# Designing a nanobody against PilT

Our target was the twitching motility protein PilT from Brachybacterium.

Target sequence: MELLVDTHVLIWGMAQPDRLSTAAADAFPDSDVAVLVSAASAWELATKVRIGKLPGGESLVLDYARNLERWLARELPVSSADALLAGTLSWTHRDPFDRMLAAQALRRGCALVSSDRVFDQVGGVHRIW

Starting nanobody, numbered sequentially along the chain: EVKLVESGGGLVQPGGSLRLSCAASGFTVSNAVMGWYRQTPGKQRDLVADITTSGSTYYGDSVKGRFTISRDNTKNTVYLQMNSLKPEDTAVYYCAARLGPFSLTLYWGQGTQVTVSS

Predicted starting complex, target first:
Amino acid sequence: MELLVDTHVLIWGMAQPDRLSTAAADAFPDSDVAVLVSAASAWELATKVRIGKLPGGESLVLDYARNLERWLARELPVSSADALLAGTLSWTHRDPFDRMLAAQALRRGCALVSSDRVFDQVGGVHRIW
Amino acid sequence: EVKLVESGGGLVQPGGSLRLSCAASGFTVSNAVMGWYRQTPGKQRDLVADITTSGSTYYGDSVKGRFTISRDNTKNTVYLQMNSLKPEDTAVYYCAARLGPFSLTLYWGQGTQVTVSS
């Protein structure tokens, strides 16, 4: 079973794991679930640090690959097929990072771990929170 | 079924060395993120060092250059080599394991006391 996390869940999982919901924490079982992190989340994280929207987050960018390993998470690359679906989804939500996560969740058939209810507007996306 | 057993603690003079061992059962150490934490009375447990499944290591600033974490997969054991020990290193040392992604609950050993005093 595979779970895709959004960028907030990535940040909380690496820096403030006590902020995860009980349902999200219960979705990360000890041994038989793969947790995927989109390369789009790396881009969003680095962007938020650069523009000052994540104070104290510079080490999350510098240690990104090591932190994925420390939290037993795997990176999900972005394909052109993912990007084309993200750009064409019938969804009024405009955030390109959220559109990429929705597209990758749909194409890979994985659940999305996110506190953001906007993902409930996308048919076929199974959100866990 | 998961079990971690620390050993190798003791009393040592400043400048001395100790090697801590953590024998694991119920899982394979190379499939987990293995760490050493330490705790002084009245304080929270602090991460001292960890080693990822790929073998990448991390060290807290106060121990960097003096301590080395390693693992022996044939013995399913993780080690902490502690050199140039200081009185500030006096603590109970705990082995810990993260077995699942983003697991909020680490598996812990019982701890082993390290005391550095003249």

Every structure here was modeled, and every binding outcome was predicted from those models rather than measured.

## Round 1

We began in the binder's CDR3, with R to G at position 98 and F to M at position 102. R98 hydrogen-bonded to the backbone of target R70 and lay against W71 and L72. F102 nestled among target L10, G13, F28, V35, W71 and A73, with a backbone hydrogen bond to W71.

The pair was predicted to impair binding severely. No reliable pose emerged, perhaps because both side chains had anchored the loop, and we kept the starting design.

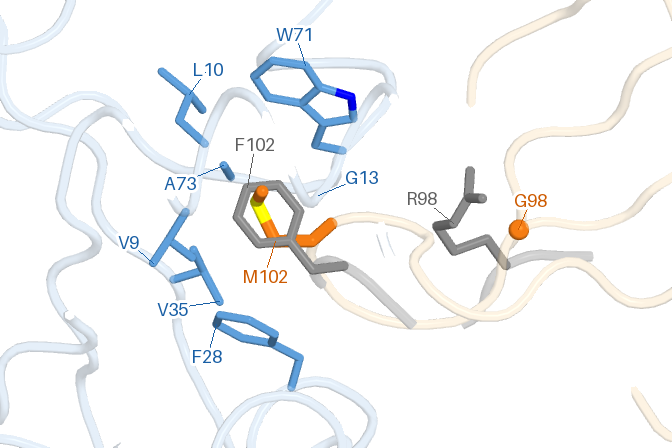
R to G at position 98 and F to M at position 102 near target F28, V35 and W71, with old side chains gray, new ones orange and target residues blue. Here and below, any dashes link polar atoms that lie close in one sampled model; the text counts only contacts that most of the models share.

## Round 2

Next came L to R at position 99, where the leucine only grazed target S31 and L72.

Predicted affinity hardly moved, so the starting design remained the current lead. R99 formed a salt bridge with target D30 and binder L104 reached target L20, but binder D50 lost its bridge to target R66. Those changes may have canceled out.

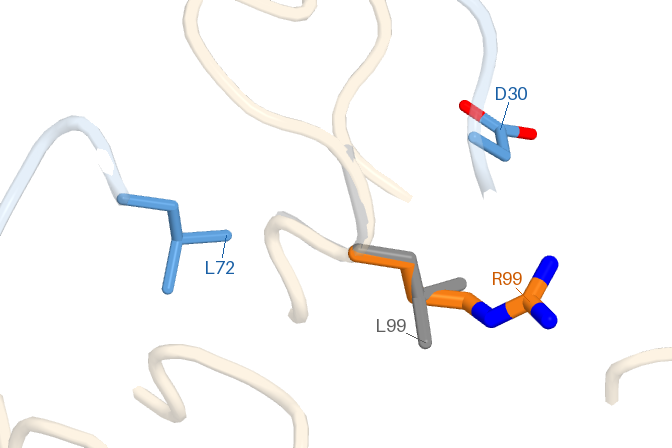
L to R at position 99, beside target D30 and L72.

## Round 3

What about R to Q at position 98, alone? Recall that this arginine held the backbone of target R70 and rested on W71 and L72.

The variant ranked far lower and could not be placed reliably on the target. This substitution was thus damaging by itself. Glutamine can donate hydrogen bonds, but it probably lacked the reach or charge needed here.

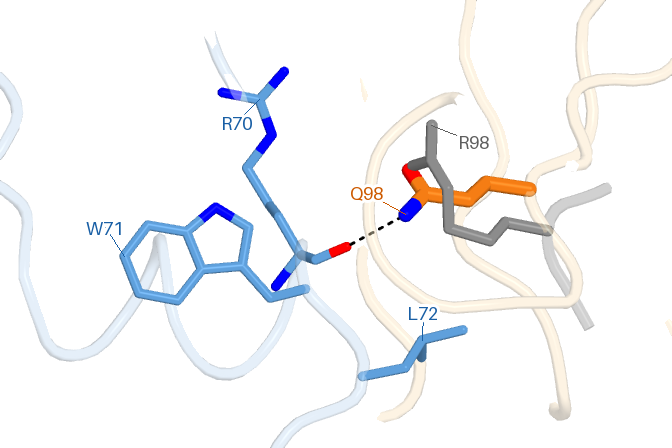
R to Q at position 98, with target R70, W71 and L72.

## Round 4

This round paired S to N at position 54 with G to R at position 100. S54, in CDR2, hydrogen-bonded to target E69, while G100 skimmed P29, D30, S31 and L72.

The ranking was essentially unchanged, and neither substitution was kept. N54 preserved the bond and added packing against E69, and R100 lay along target P29, D30 and S31. Extra contact apparently offered little by itself.

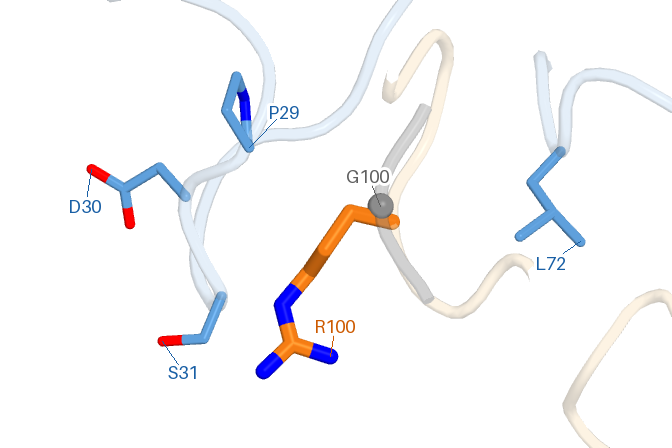
G to R at position 100, beside target P29, D30, S31 and L72.

## Round 5

Then we had T to N at position 52 and F to D at position 102. T52 hydrogen-bonded to target E69 and leaned on E69 and R70. F102 occupied the hydrophobic patch around target F28, V35 and W71.

Together they were expected to reduce affinity sharply, and the model gave no dependable pose. Burying a carboxylate among nonpolar groups is costly, which made D102 the natural suspect, although N52 may have contributed.

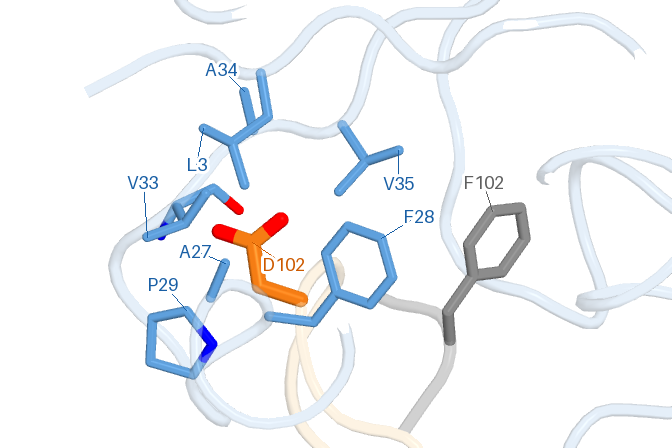
F to D at position 102, overlaid on the earlier design's pose near target F28, V33 and V35.

## Round 6

Three substitutions arrived together: Y to W at position 58, L to R at position 99 and G to R at position 100. Y58 rested against target R66, while L99 and G100 brushed the region around target S31 and L72.

This combination was predicted to improve binding, and it became the current lead. R100 packed against target P29 and D30 and formed a salt bridge with D30, whereas W58 and R99 made only glancing contact. Binder S56 switched its hydrogen bond from target E69 to R66, T52 drew away from target R70, and F102 from target L10.

Positive charge near the acidic D30 plausibly helped. But each arginine had appeared before without benefit, so no single substitution could take the credit.

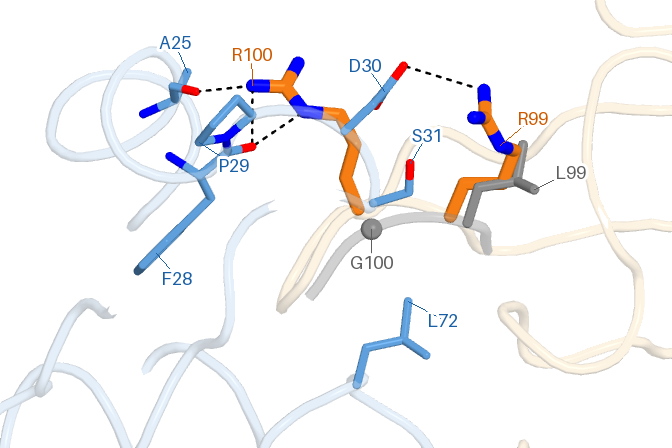
L to R at position 99 and G to R at position 100, near target P29, D30, S31 and L72.

## Round 7

On that new background came I to Y at position 51, T to W at position 52 and F to M at position 102. I51 scarcely reached target R66, T52 bonded to E69, and F102 sat against G13, F28, V35 and W71.

The result ranked far below the current lead, with no trustworthy pose to inspect. Losing the ring at 102 or crowding CDR2 could each have been responsible.

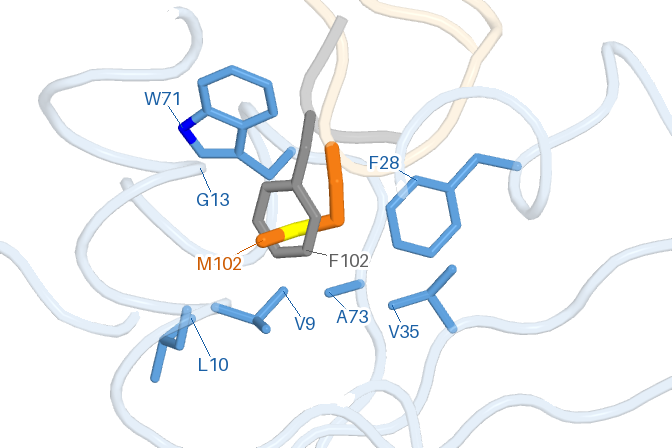
F to M at position 102, among target L10, F28, V35 and W71.

## Round 8

Here the substitutions were S to K at position 54 and R to L at position 100. S54 had its hydrogen bond to target E69, and R100 its salt bridge to target D30.

Binding was predicted to stay about the same, and the current lead stood. Both polar interactions gave way to packing, K54 against E69 and L100 against D30 and S31, while binder L104 picked up target L20 and W71. The salt bridge therefore looked replaceable.

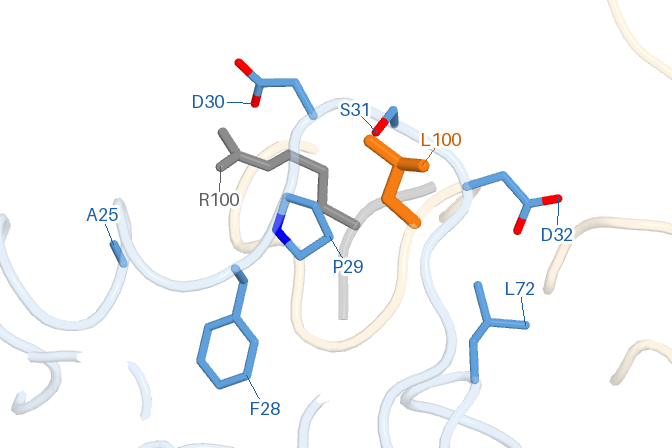
R to L at position 100, near target P29, D30 and S31.

## Round 9

Now three neighbors changed: R to V at position 100, P to F at position 101 and F to M at position 102. R100 engaged target P29 and D30, P101 lay on V35 and L72, and F102 filled the hydrophobic patch.

These were expected to reduce affinity greatly. Yet V100 touched target F28 and D30, F101 reached V5, F28, V35 and A73, and M102 met L10, G13, M14 and W71, keeping the backbone bond. Binder S56 did lose its hydrogen bonding to target R66, but the contacts hardly explained so large a drop. Perhaps the loop needed proline's rigidity or phenylalanine's shape.

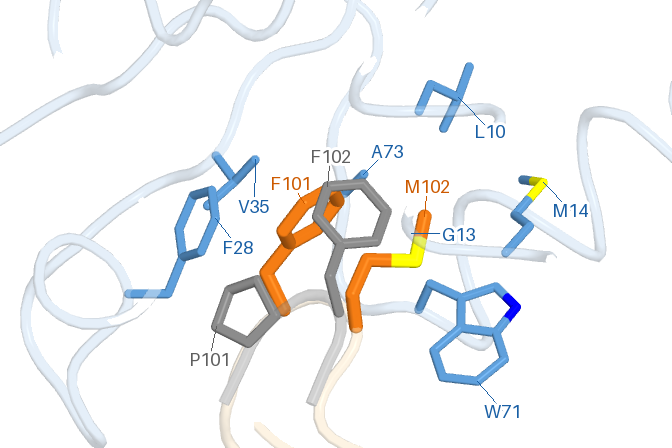
P to F at position 101 and F to M at position 102, with target M14, F28, V35 and W71.

## Round 10

We stayed in CDR3 for F to L at position 102 and L to F at position 104. F102 contacted target G13, F28, V35 and W71, and L104 touched P17.

The swap ranked lower and was dropped. L102 retained F28, V35 and W71, including the backbone bond, while F104 spread over target G13, P17, L20 and W71. One reading was that leucine filled the patch less well, and a ring nearby could not compensate.

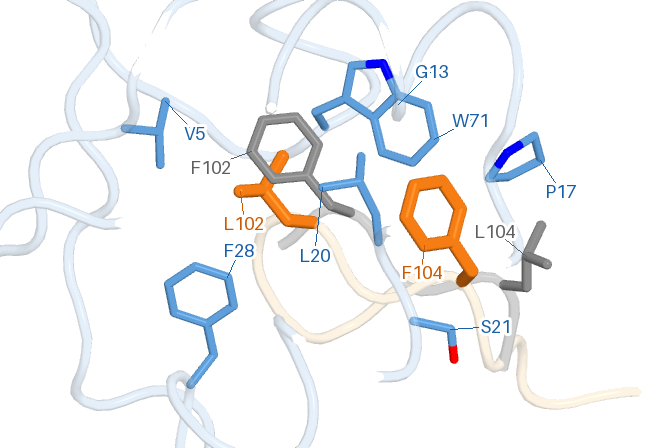
F to L at position 102 and L to F at position 104, near target P17, L20, F28 and W71.

## Round 11

Over in CDR2, we had D to G at position 50 and I to L at position 51. D50 formed salt bridges with target R66 and R70, whereas I51 had only marginal contact with R66.

This pair was predicted to impair binding heavily, leaving no convincing pose. Removing the acid facing those arginines was a plausible cause, though glycine might also have loosened the binder's strand.

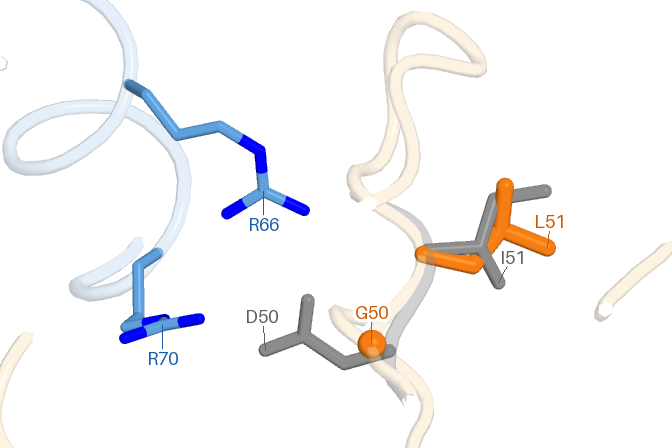
D to G at position 50 and I to L at position 51, overlaid on the earlier design's pose beside target R66 and R70.

## Round 12

Then came R to K at position 100 and Y to F at position 107. R100 was paired with target D30, which Y107 only brushed.

The variant ranked about level with the current lead and was not adopted. K100 merely skirted the target loop around D30, and F107 made no lasting contact. Again, the bridge from position 100 seemed dispensable.

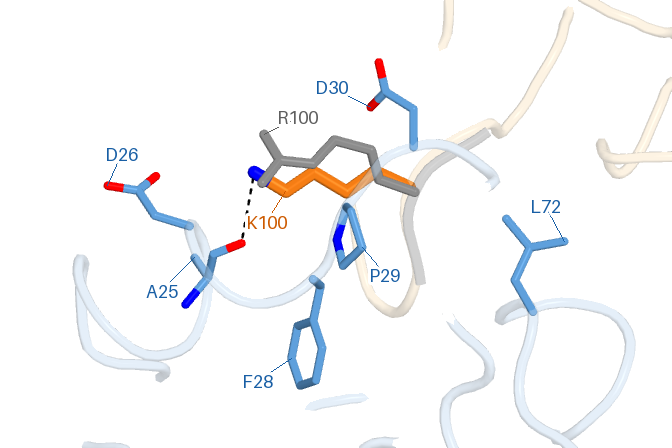
R to K at position 100, with target F28, P29, D30 and L72.

## Round 13

What happened with S to E at position 56? The serine hydrogen-bonded to target R66, in part through backbone.

The substitution was expected to reduce affinity, so serine stayed. You might have pictured glutamate pairing with R66, but it only grazed target E69, and binder D50 lost its bridge to R66. A longer, negative side chain probably sat poorly beside another acid.

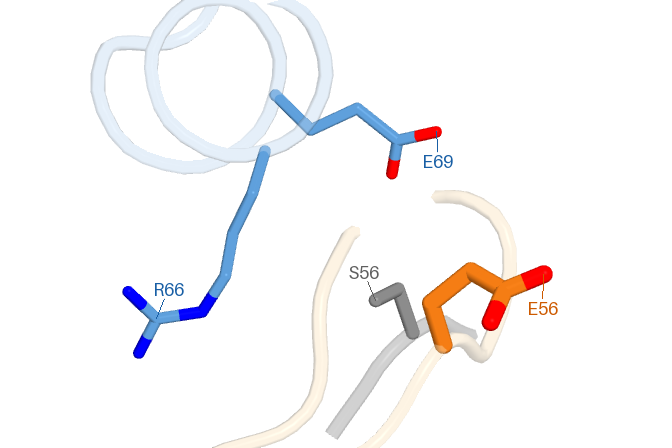
S to E at position 56, beside target R66 and E69.

## Round 14

Next was T to Y at position 52, where threonine packed against target E69 and hydrogen-bonded to it.

This was expected to enhance affinity, and the variant became the current lead. Y52 hydrogen-bonded to target R66 and lay across R66, E69 and R70. Binder W58 settled against R66, and S56 regained E69 while giving up its backbone bond to R66.

Notice that binder D50 lost its salt bridges in the process. The broad ring, covering the long side chains of this target helix, apparently more than repaid that loss.

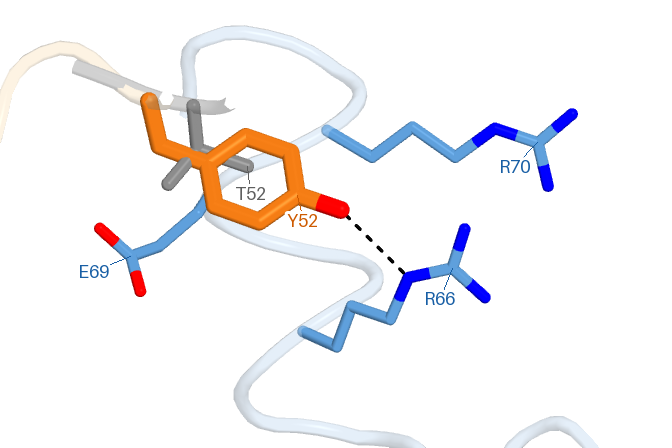
T to Y at position 52, with target R66, E69 and R70.

## Round 15

This round combined N to R at position 31, in CDR1, with R to Y at position 100. N31 just reached target L72. In the current lead, R100 bridged to target D30 and hydrogen-bonded to the backbones of A25 and F28.

The design ranked higher, and both substitutions were carried forward. R31 remained peripheral, while Y100 lay against target D30 and S31. Binder S103 gained a hydrogen bond to D30 as R99 lost a salt bridge to it. F102 traded target G13 for A73, and L104 left target P17. CDR3 may have seated more favorably, though the two substitutions were never separated.

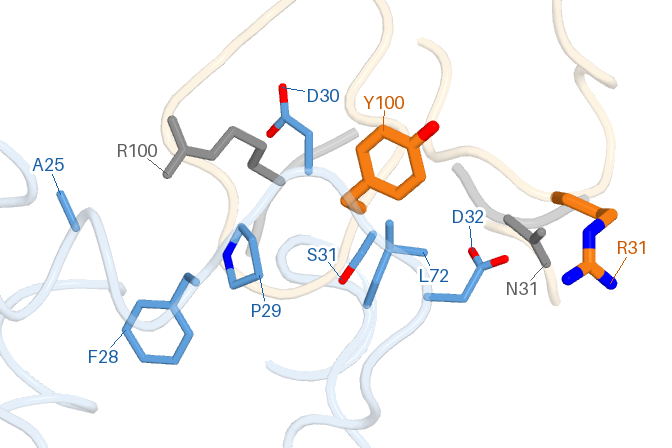
N to R at position 31 and R to Y at position 100, near target F28, D30, S31 and L72.

## Round 16

Here we had V to T at position 33, Y to T at position 52 and R to P at position 98. V33 touched target R70 and L72, and Y52 covered R66, E69 and R70. R98 rested on target W71 and L72 and held the backbone of R70, despite their like charges.

The trio was predicted to impair binding drastically, and no credible pose remained. It undid a favorable substitution and removed the sensitive R98, which probably sufficed. The effect of T33 stayed unknown.

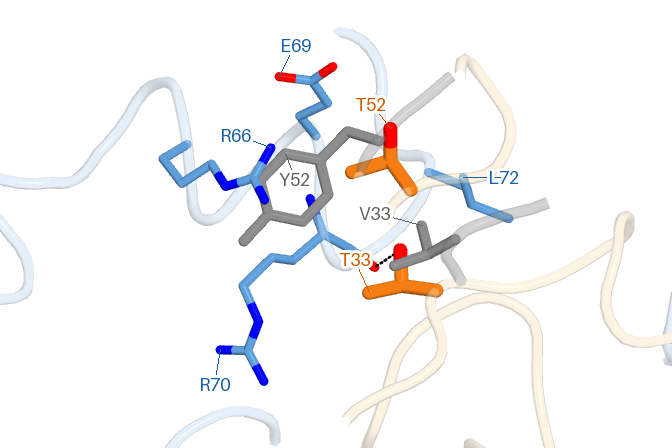
V to T at position 33 and Y to T at position 52, with target R66, E69, R70 and L72.

## What this target wanted from a binder

The best design came from round 15 and ranked far higher than the start, carrying R31, Y52, W58, R99 and Y100 in a confidently modeled complex.

Final sequence: EVKLVESGGGLVQPGGSLRLSCAASGFTVSRAVMGWYRQTPGKQRDLVADIYTSGSTWYGDSVKGRFTISRDNTKNTVYLQMNSLKPEDTAVYYCAARRYPFSLTLYWGQGTQVTVSS

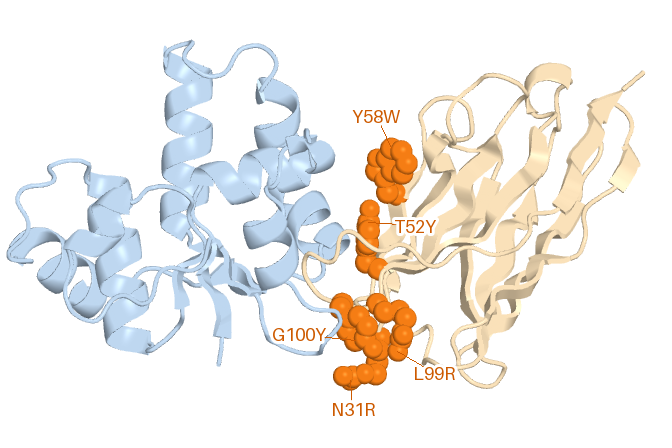
The whole final complex, with the target pale blue, the binder pale orange and side chains that differ from the start as orange spheres.

So what did the predictions favor? In CDR3, they favored arginine at 98 reaching the backbone of target R70, proline at 101 against V35 and L72, and phenylalanine at 102 in the patch formed by F28, V35, W71 and A73. Every variant lacking one of these ranked lower, although only position 98 was tested alone.

Against the target helix bearing R66, E69 and R70, they favored tyrosine at 52 and a small hydrogen-bonding serine at 56, supported by binder V33 and W58. Positions 54 and 100 were more forgiving, and target D30 was served well by packing from Y100 and a hydrogen bond from S103, without a salt bridge.

The predictions argued against shortening R98, replacing the ring at 102 or putting glutamate at 56. They also suggested caution with glycine at 50, and with adding hydrophobic bulk at the expense of P101 and F102.